Interviewer: The target is a DUF1289 domain-containing protein from Maricaulaceae, with this sequence: MTEPIWSPCKRVCVVDPNAAICVGCFRTLDELGRWMTMSQQERLAIKPELKAREAAYREKRGLSRR

The starting antibody Fv, numbered sequentially along each chain, is: VH: QVQLVQSGAEVKKPGASVKVSCKASGYTFTDYHIHWVRQAPGQGLEWIGYIEPETGDPYYNQKFKNRVTMTRDTSTSTAYMELSRLRSEDTAVYYCARLIFVLDIPYKDEDIWGQGTTLTVSS VL: DIQMTQSPSSLSASVGDRVTITCKASQSLLEIGKNALNWYQQKPGKAPKLLIYAASSLHSGVPSRFSGSGSGTDFTLTISPVQAEDFATYYCQQTIMLPLTFGAGTKLELK

This is the structural model for those sequences.
């Protein structure tokens, strides 16, 4: 227990239930519920997915670039 | 000296629209969401939605989606909320607020609330 | 939507008392090993003031006589000892998902 838990928290830890995703960090509801019990390896495996999830979320909402 | 200063009280007739302003100072306006919350006389608090000032993108409570428009002007650090097709039940104090929701990192910044804007809708 | 149920709707107390206000959520607020639940104080004519975040964390500048506890769906705000400036209305708010929702409030009145 010497390494702090990695977190992508952006001070907006609130879920949009229609997308089932956090609007700040783009973790899913399931990931948020299990975050503290995951291993650090499991958390870091999620890290590379977050940028793609943000892009998909913004596209679905009509928010981002073309 | 972080603050949010709102526009003054409004009196409107049913069917009209109102636009409330919320000017931010003392912090980087585009770094934080601005939320709008209202409170009818003698009632509790009701969340209306938020705006991302950097992008101008809003998120509306479905209850208000067809009647509310949230905008901002980054050059003046001002957020706006417009509510249309007003009804008597829209009579309330309307607050803007910079709200922060942290769980797994330290809470370093403060929530900031505007002073409130009283809207009276009467026939 | 997550419904927040506060009780009691009002209570009377004297300065020096210990008071307890409860808040129940229609579904779990547990997020990232912590509970997404805030407590606010509101005095007449004023904006709400944050007291407690993450169910039990005291916000900056809030006196230690305020404390929060609970987990999952059941939460408690405790004020001990009550001071003259504590007569106000208290709201819980869930922050786990949109739309953000508040309890109906608990008015704490001087006995």
């Amino acid at each position: 227990m010497t390494e702090p838990i990695w977190s992508p928290c952006k001070r907006v830890c609130v879920v949009d239930p229609n997308a089932a995703i956090c609007v700040g960090c783009f973790r899913t509801l399931d990931e948020l519920g299990r975050w503290m019990t995951m291993s650090q390896q499991e958390r870091l495996a999620i890290k590379p997915e977050l940028k793609a999830r943000e892009a998909a979320y913004r596209e679905k909402r009509g928010l981002s670039r073309r | 000296q972080v603050q949010l200063v709102q526009s003054g009280a409004e009196v409107k007739k049913p069917g009209a629209s109102v636009k409330v302003s919320c000017k931010a100072s003392g912090y980087t306006f585009t770094d934080y969401h601005i939320h709008w919350v209202r409170q009818a006389p003698g009632q509790g608090l009701e969340w209306i939605g938020y705006i991302e000032p950097e992008t101008g993108d809003p998120y509306y409570n479905q209850k208000f989606k067809n009647r509310v428009t949230m905008t901002r002007d980054t050059s003046t650090s001002t957020a706006y909320m417009e509510l249309s097709r007003l009804r008597s039940e829209d009579t309330a104090v309307y607050y803007c607020a910079r709200l922060i929701f942290v769980l797994d990192i330290p809470y370093k910044d403060e929530d900031i609330w505007g002073q409130g804007t009283t809207l009276t809708v009467s026939s | 939507d997550i419904q927040m149920t506060q009780s009691p709707s009002s209570l009377s107390a004297s300065v020096g008392d210990r008071v307890t206000i409860t808040c129940k959520a229609s579904q779990s607020l547990l997020e990232i090993g912590k509970n997404a639940l805030n407590w606010y104080q509101q005095k007449p004519g004023k904006a709400p003031k944050l007291l407690i975040y993450a169910a039990s964390s005291l916000h900056s500048g809030v006196p230690s006589r305020f404390s929060g506890s609970g987990s999952g769906t059941d939460f408690t705000l405790t004020i001990s000892p009550v001071q003259a400036e504590d007569f106000a209305t208290y709201y819980c708010q869930q922050t786990i998902m949109l739309p953000l929702t508040f309890g109906a409030g608990t008015k704490l009145e001087l006995k």

Every structure and binding outcome here is computed, not measured.

What does H:D57W+H:Y59R+L:L100F do, with H: and L: marking the antibody's heavy and light chains and target residues left unprefixed?

Designer: Computed binding goes down sharply. In the starting design, H:D57 forms a salt bridge with R58, H:Y59 hydrogen-bonds to D16, and L:L100 rests against V14. The variant cannot be placed reliably, so the loss cannot be traced to any one mutation.

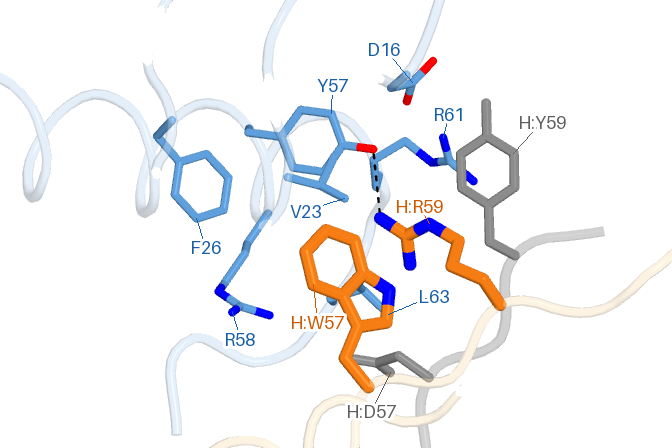
H:D57W and H:Y59R are shown near D16, R58, R61 and L63, with old side chains gray, new ones orange and target residues blue. These views use one predicted model apiece and draw its polar contacts as dashes; the text goes by what most predictions agree on, which may be fewer bonds.

Interviewer: What about H:Y59D+H:L103W+L:I96Y?

Designer: Predicted affinity decreases, and the binding geometry is uncertain. Aspartate would replace a ring lying against D16 and R61 with a negative charge near D16. That may be unfavorable, but so may the added bulk at H:103, beside C13, or at L:96, whose backbone bonds to V15.

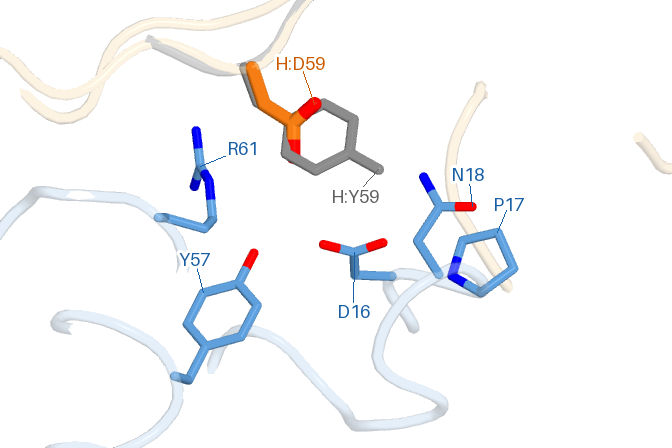
H:Y59D is overlaid on the earlier design's pose, near D16, Y57 and R61.

Interviewer: And H:L103T alone?

Designer: Computed binding goes up greatly, making this the working design. The leucine in CDR-H3 only grazes C13, and threonine makes similarly faint contact with C9, R11 and C13. Elsewhere, L:I32 gains contact with C13, while some heavy-chain contacts with R11 and V12 disappear. A smaller, more polar residue may fit this loop better, but the contacts don't explain so large a gain.

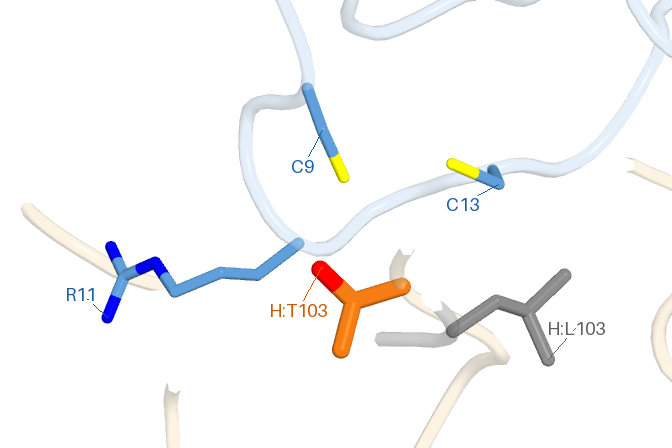
H:L103T is shown with C9, R11 and C13.

Interviewer: How does H:Y59R fare on that background?

Designer: Predicted affinity decreases steeply. Tyrosine hydrogen-bonds to D16 and lies against both D16 and R61. Arginine trades those contacts for a hydrogen bond to Y57 and brings its positive charge close to R61. Repulsion and lost ring packing probably both contribute.

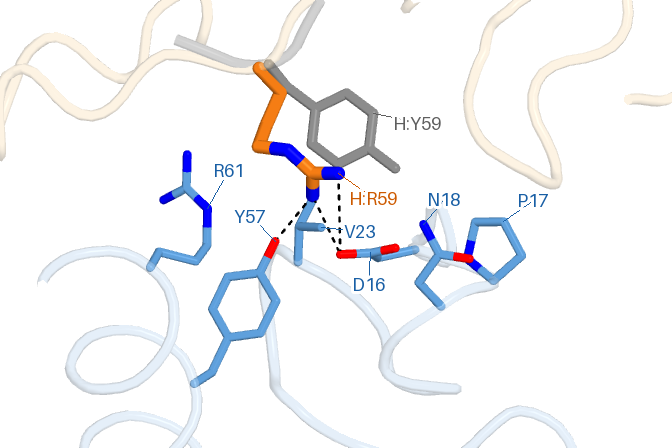
H:Y59R is shown among D16, Y57 and R61.

Interviewer: What happens with H:Y50M+H:D104G+L:L98R?

Designer: Computed binding goes far down, with no dependable model of the complex. Glycine removes the side chain that pairs with R27 and hydrogen-bonds to S7, while arginine puts a charge where leucine meets hydrophobic V14. H:Y50 only brushes V23. Their separate effects are unresolved.

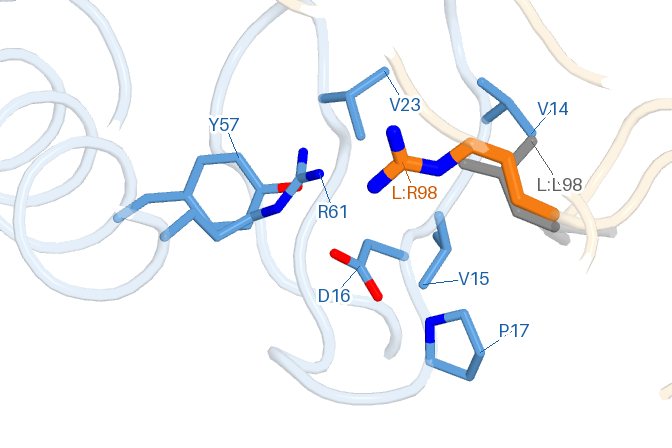
L:L98R is overlaid on the earlier design's pose, near V14, V15 and D16.

Interviewer: What does L:I32L do?

Designer: Predicted affinity increases, and the mutation joins the working design. This CDR-L1 residue keeps its contacts with C13 and target L32, including a backbone hydrogen bond to the latter, and now reaches W35. H:D104 also gains a hydrogen bond to W35, and H:D57 settles against S64. Leucine branches farther from the backbone than isoleucine, which may suit the hydrophobic face of this target helix.

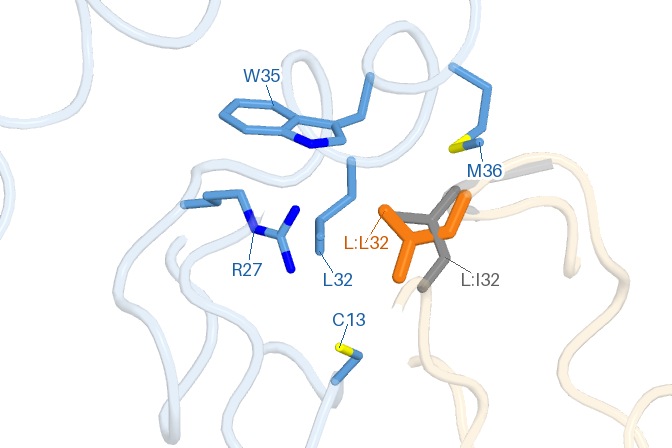
L:I32L is shown with target C13, L32, W35 and M36.

Interviewer: And L:L32N, at the same position?

Designer: Computed binding goes down, so leucine stays. Asparagine retains the backbone bond and packing with target L32 but loses C13 and W35. The bond from H:D104 to W35 also disappears. The two side chains are similar in size, which suggests that this patch prefers a nonpolar one.

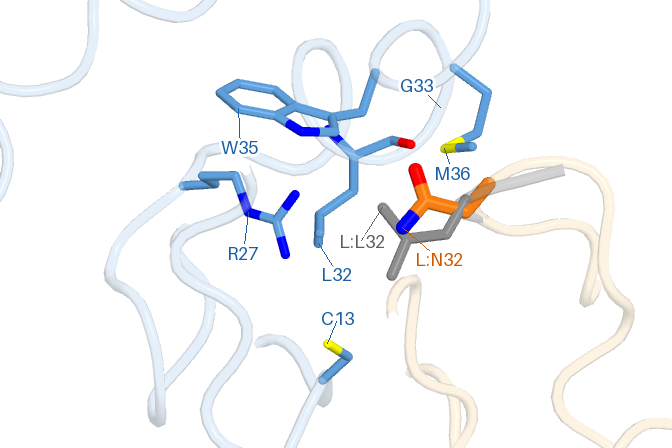
L:L32N is shown beside target C13, L32 and W35.

Interviewer: How does H:H33W+H:F101M+L:I96F compare?

Designer: Predicted affinity is about the same, and the variant is not kept. Tryptophan lies against V12 and V23, which histidine hardly reaches. Methionine keeps the contact of H:F101 with V12 but loses V14, and L:F96 preserves isoleucine's contacts with V15 and L29. Gains and losses may cancel.

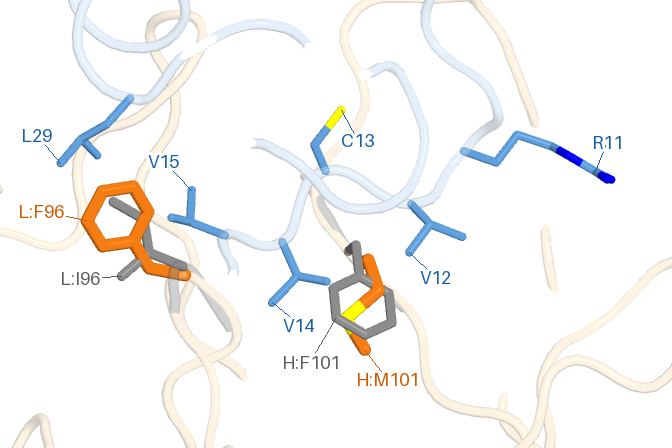
L:I96F and H:F101M are shown with V12, V14, V15 and L29.

Interviewer: What about H:F101M+H:D104E+L:I96F?

Designer: There is a large decrease in predicted affinity. Glutamate retains the S7 hydrogen bond and R27 salt bridge but loses aspartate's contacts with I5 and W35. Methionine again gives up V14, and H:D57 loses its hydrogen bonding with S64. The longer acid may fit poorly, although this variant also lacks the previous one's H:H33W, so H:D104E is not isolated.

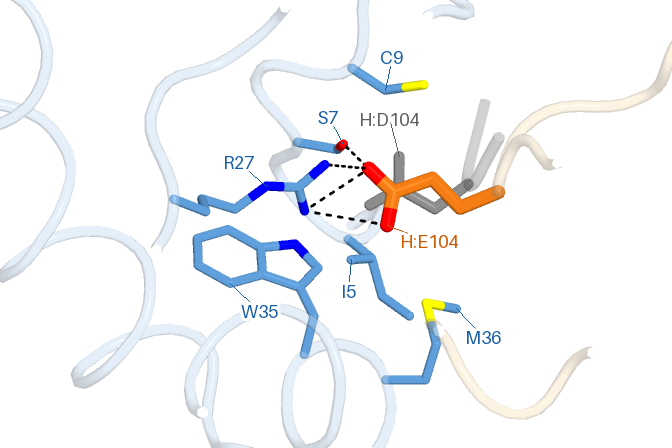
H:D104E is shown with I5, S7, C9, R27 and W35.

Interviewer: What comes of L:I96L?

Designer: Computed binding holds roughly steady, and the working design keeps isoleucine. Leucine loses the contact with L29 but maintains the hydrogen bond to V15. That bond joins the two backbones, which may explain why it tolerates a different side chain.

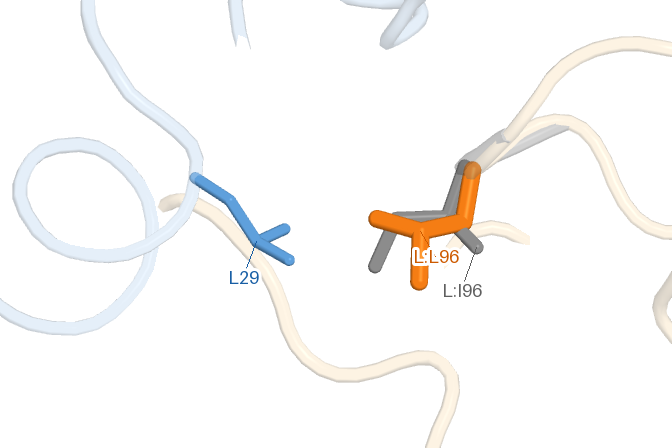
L:I96L is shown beside target L29.

Interviewer: And H:Y32V, in CDR-H1?

Designer: Predicted affinity decreases greatly, and the variant has no trustworthy placement. The tyrosine only skims R11, so its target contacts don't account for this. Its ring might support the antibody's own loops, but that is conjecture.

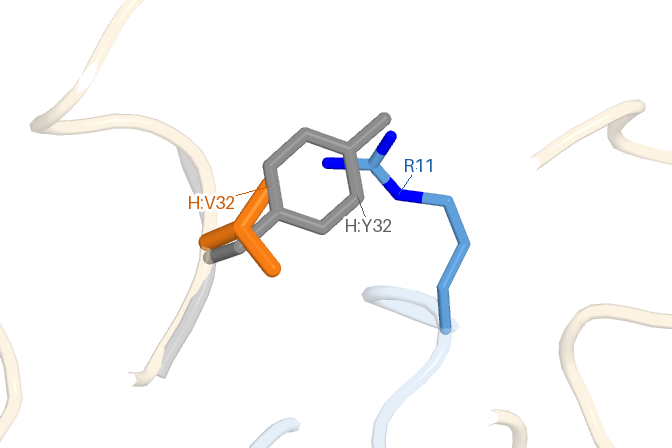
H:Y32V is overlaid on the earlier design's pose, beside R11.

Interviewer: What is the result for L:L98K?

Designer: Computed binding goes down heavily. This CDR-L3 leucine sits against V14 while its backbone hydrogen-bonds to that of V15. The variant's geometry is uncertain, but burying a charge beside these valines is probably costly. That also fits the earlier variant containing L:L98R.

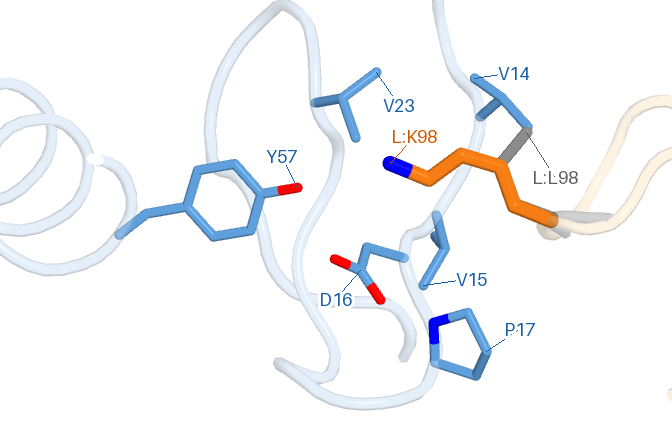
L:L98K is overlaid on the earlier design's pose, near V14, V15 and P17.

Interviewer: How about H:Y107H?

Designer: Predicted affinity is essentially unchanged, so tyrosine remains. Either ring lies against R11, suggesting that a smaller flat side chain serves about as well here. Contacts shift elsewhere with no clear net effect.

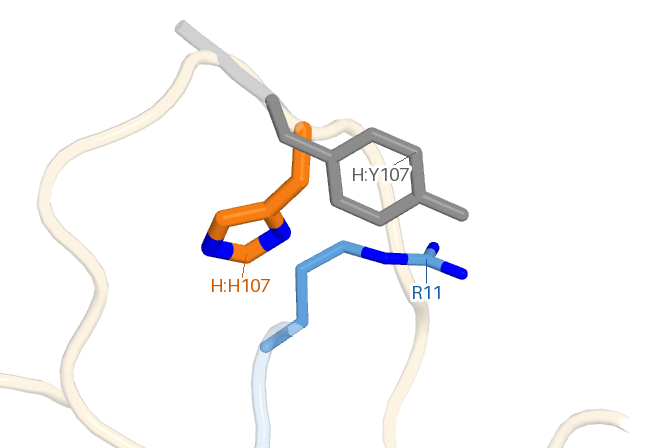
H:Y107H is shown next to R11.

Interviewer: What does H:D104N do?

Designer: It sends computed binding far down. Asparagine is nearly the shape of aspartate and still hydrogen-bonds to S7, but it is neutral. The R27 salt bridge, W35 hydrogen bond and I5 contact vanish, while a contact with M36 appears. H:D57 also lets go of S64. Together with the glutamate variant, this suggests that both charge and length matter at H:104.

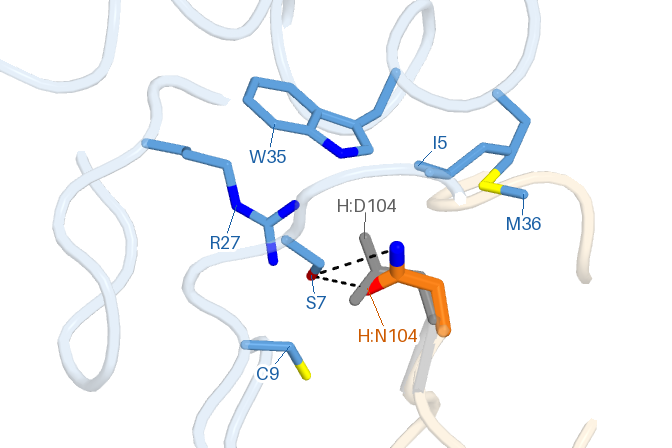
H:D104N is shown among I5, S7, R27, W35 and M36.

Interviewer: And H:H33W+L:E31M+L:I96F?

Designer: Computed binding goes up, and all three mutations enter the working design. Tryptophan covers V12, V23 and G24, where histidine offers little contact. Methionine keeps glutamate's contact with C13 and adds target L32, while L:F96 retains the V15 backbone bond and L29 contact. The backbone of H:P58 also gains a hydrogen bond to R61.

More nonpolar surface plausibly suits these hydrophobic patches. The earlier combination with H:F101M in place of L:E31M makes no clear difference, but that comparison changes two positions, so no single mutation earns the credit.

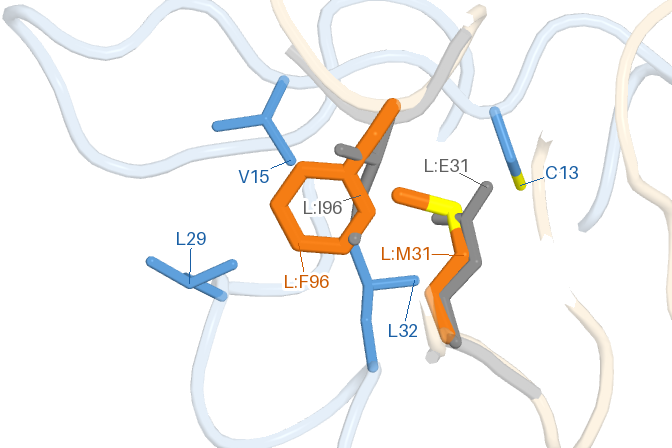
L:I96F and L:E31M are shown with target C13, V15, L29 and L32.

Interviewer: What happens with H:T55D+H:F101M+H:I105S?

Designer: Predicted affinity decreases. Threonine rests against S64 and R66, whereas aspartate forms salt bridges with R58 and R66. However, H:E52 loses its bridge to R58 and H:E54 its bridge to R66, so the new acid may just displace its neighbors. Serine keeps isoleucine's contact with C9 but loses R11, and methionine here retains both V12 and V14. The cause could lie with any of the three.

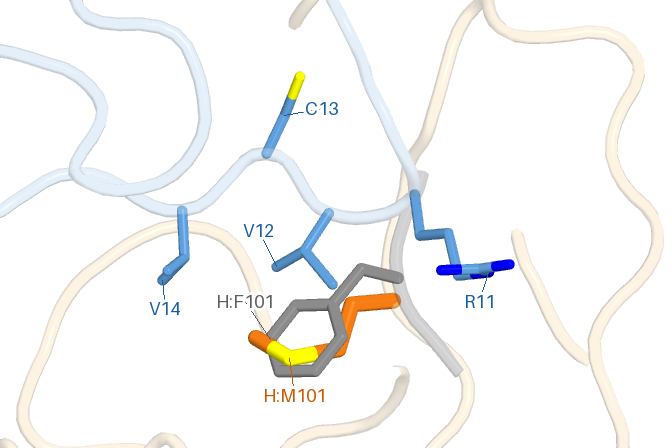
H:F101M is shown with R11, V12, C13 and V14.

Interviewer: How does H:D57N fare?

Designer: Computed binding stays about level, and aspartate is retained. Asparagine loses the R58 salt bridge and the hydrogen bond to the S64 side chain, yet still lies against L63 and S64 and bonds to the S64 backbone. H:E52 also pairs with R58, which may make this charge dispensable.

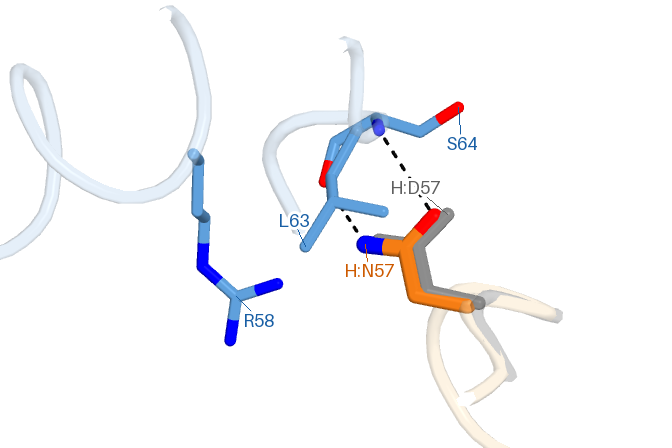
H:D57N is shown with R58, L63 and S64.

Interviewer: Which design ranks best overall?

Designer: The one carrying H:H33W+H:L103T+L:E31M+L:I32L+L:I96F. Its predicted affinity is far above that of the start, and its interface is modelled with confidence. Its sequence is: VH: QVQLVQSGAEVKKPGASVKVSCKASGYTFTDYWIHWVRQAPGQGLEWIGYIEPETGDPYYNQKFKNRVTMTRDTSTSTAYMELSRLRSEDTAVYYCARLIFVTDIPYKDEDIWGQGTTLTVSS VL: DIQMTQSPSSLSASVGDRVTITCKASQSLLMLGKNALNWYQQKPGKAPKLLIYAASSLHSGVPSRFSGSGSGTDFTLTISPVQAEDFATYYCQQTFMLPLTFGAGTKLELK

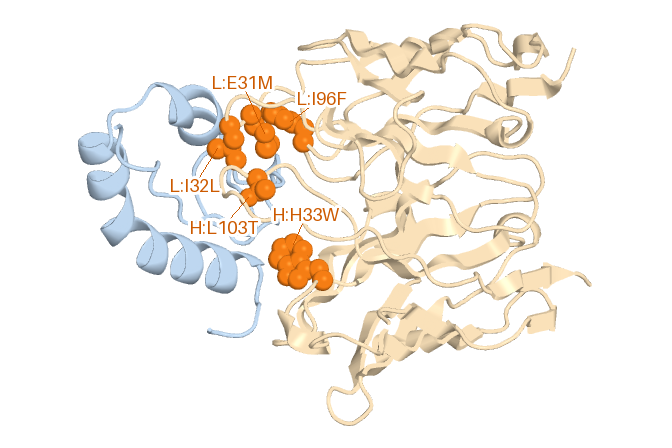
The whole final complex is shown with the target pale blue, the binder pale orange and side chains that differ from the start as orange spheres.

Interviewer: What does this target want from a binder?

Designer: The predictions favor nonpolar cover over the target loop from V12 to V15 and the nearby helix bearing L32 and W35. Leucines at L:98 and L:32 appear central, accompanied by H:W33, H:F101 and L:M31, while the backbones of L:96 and L:98 hydrogen-bond to V15.

They also favor aspartate at H:104, facing S7, R27 and W35, with threonine rather than leucine beside it at H:103. Tyrosine is preferred at H:59, against D16 and R61, and at H:32, for less clear reasons. Acidic CDR-H2 residues complement R58 and R66, although H:57 tolerates a neutral amide and an extra acid need not help.

The predictions argue against positive charge at H:59 or L:98, a polar amide at L:32, valine at H:32, and neutralizing or probably lengthening the acid at H:104.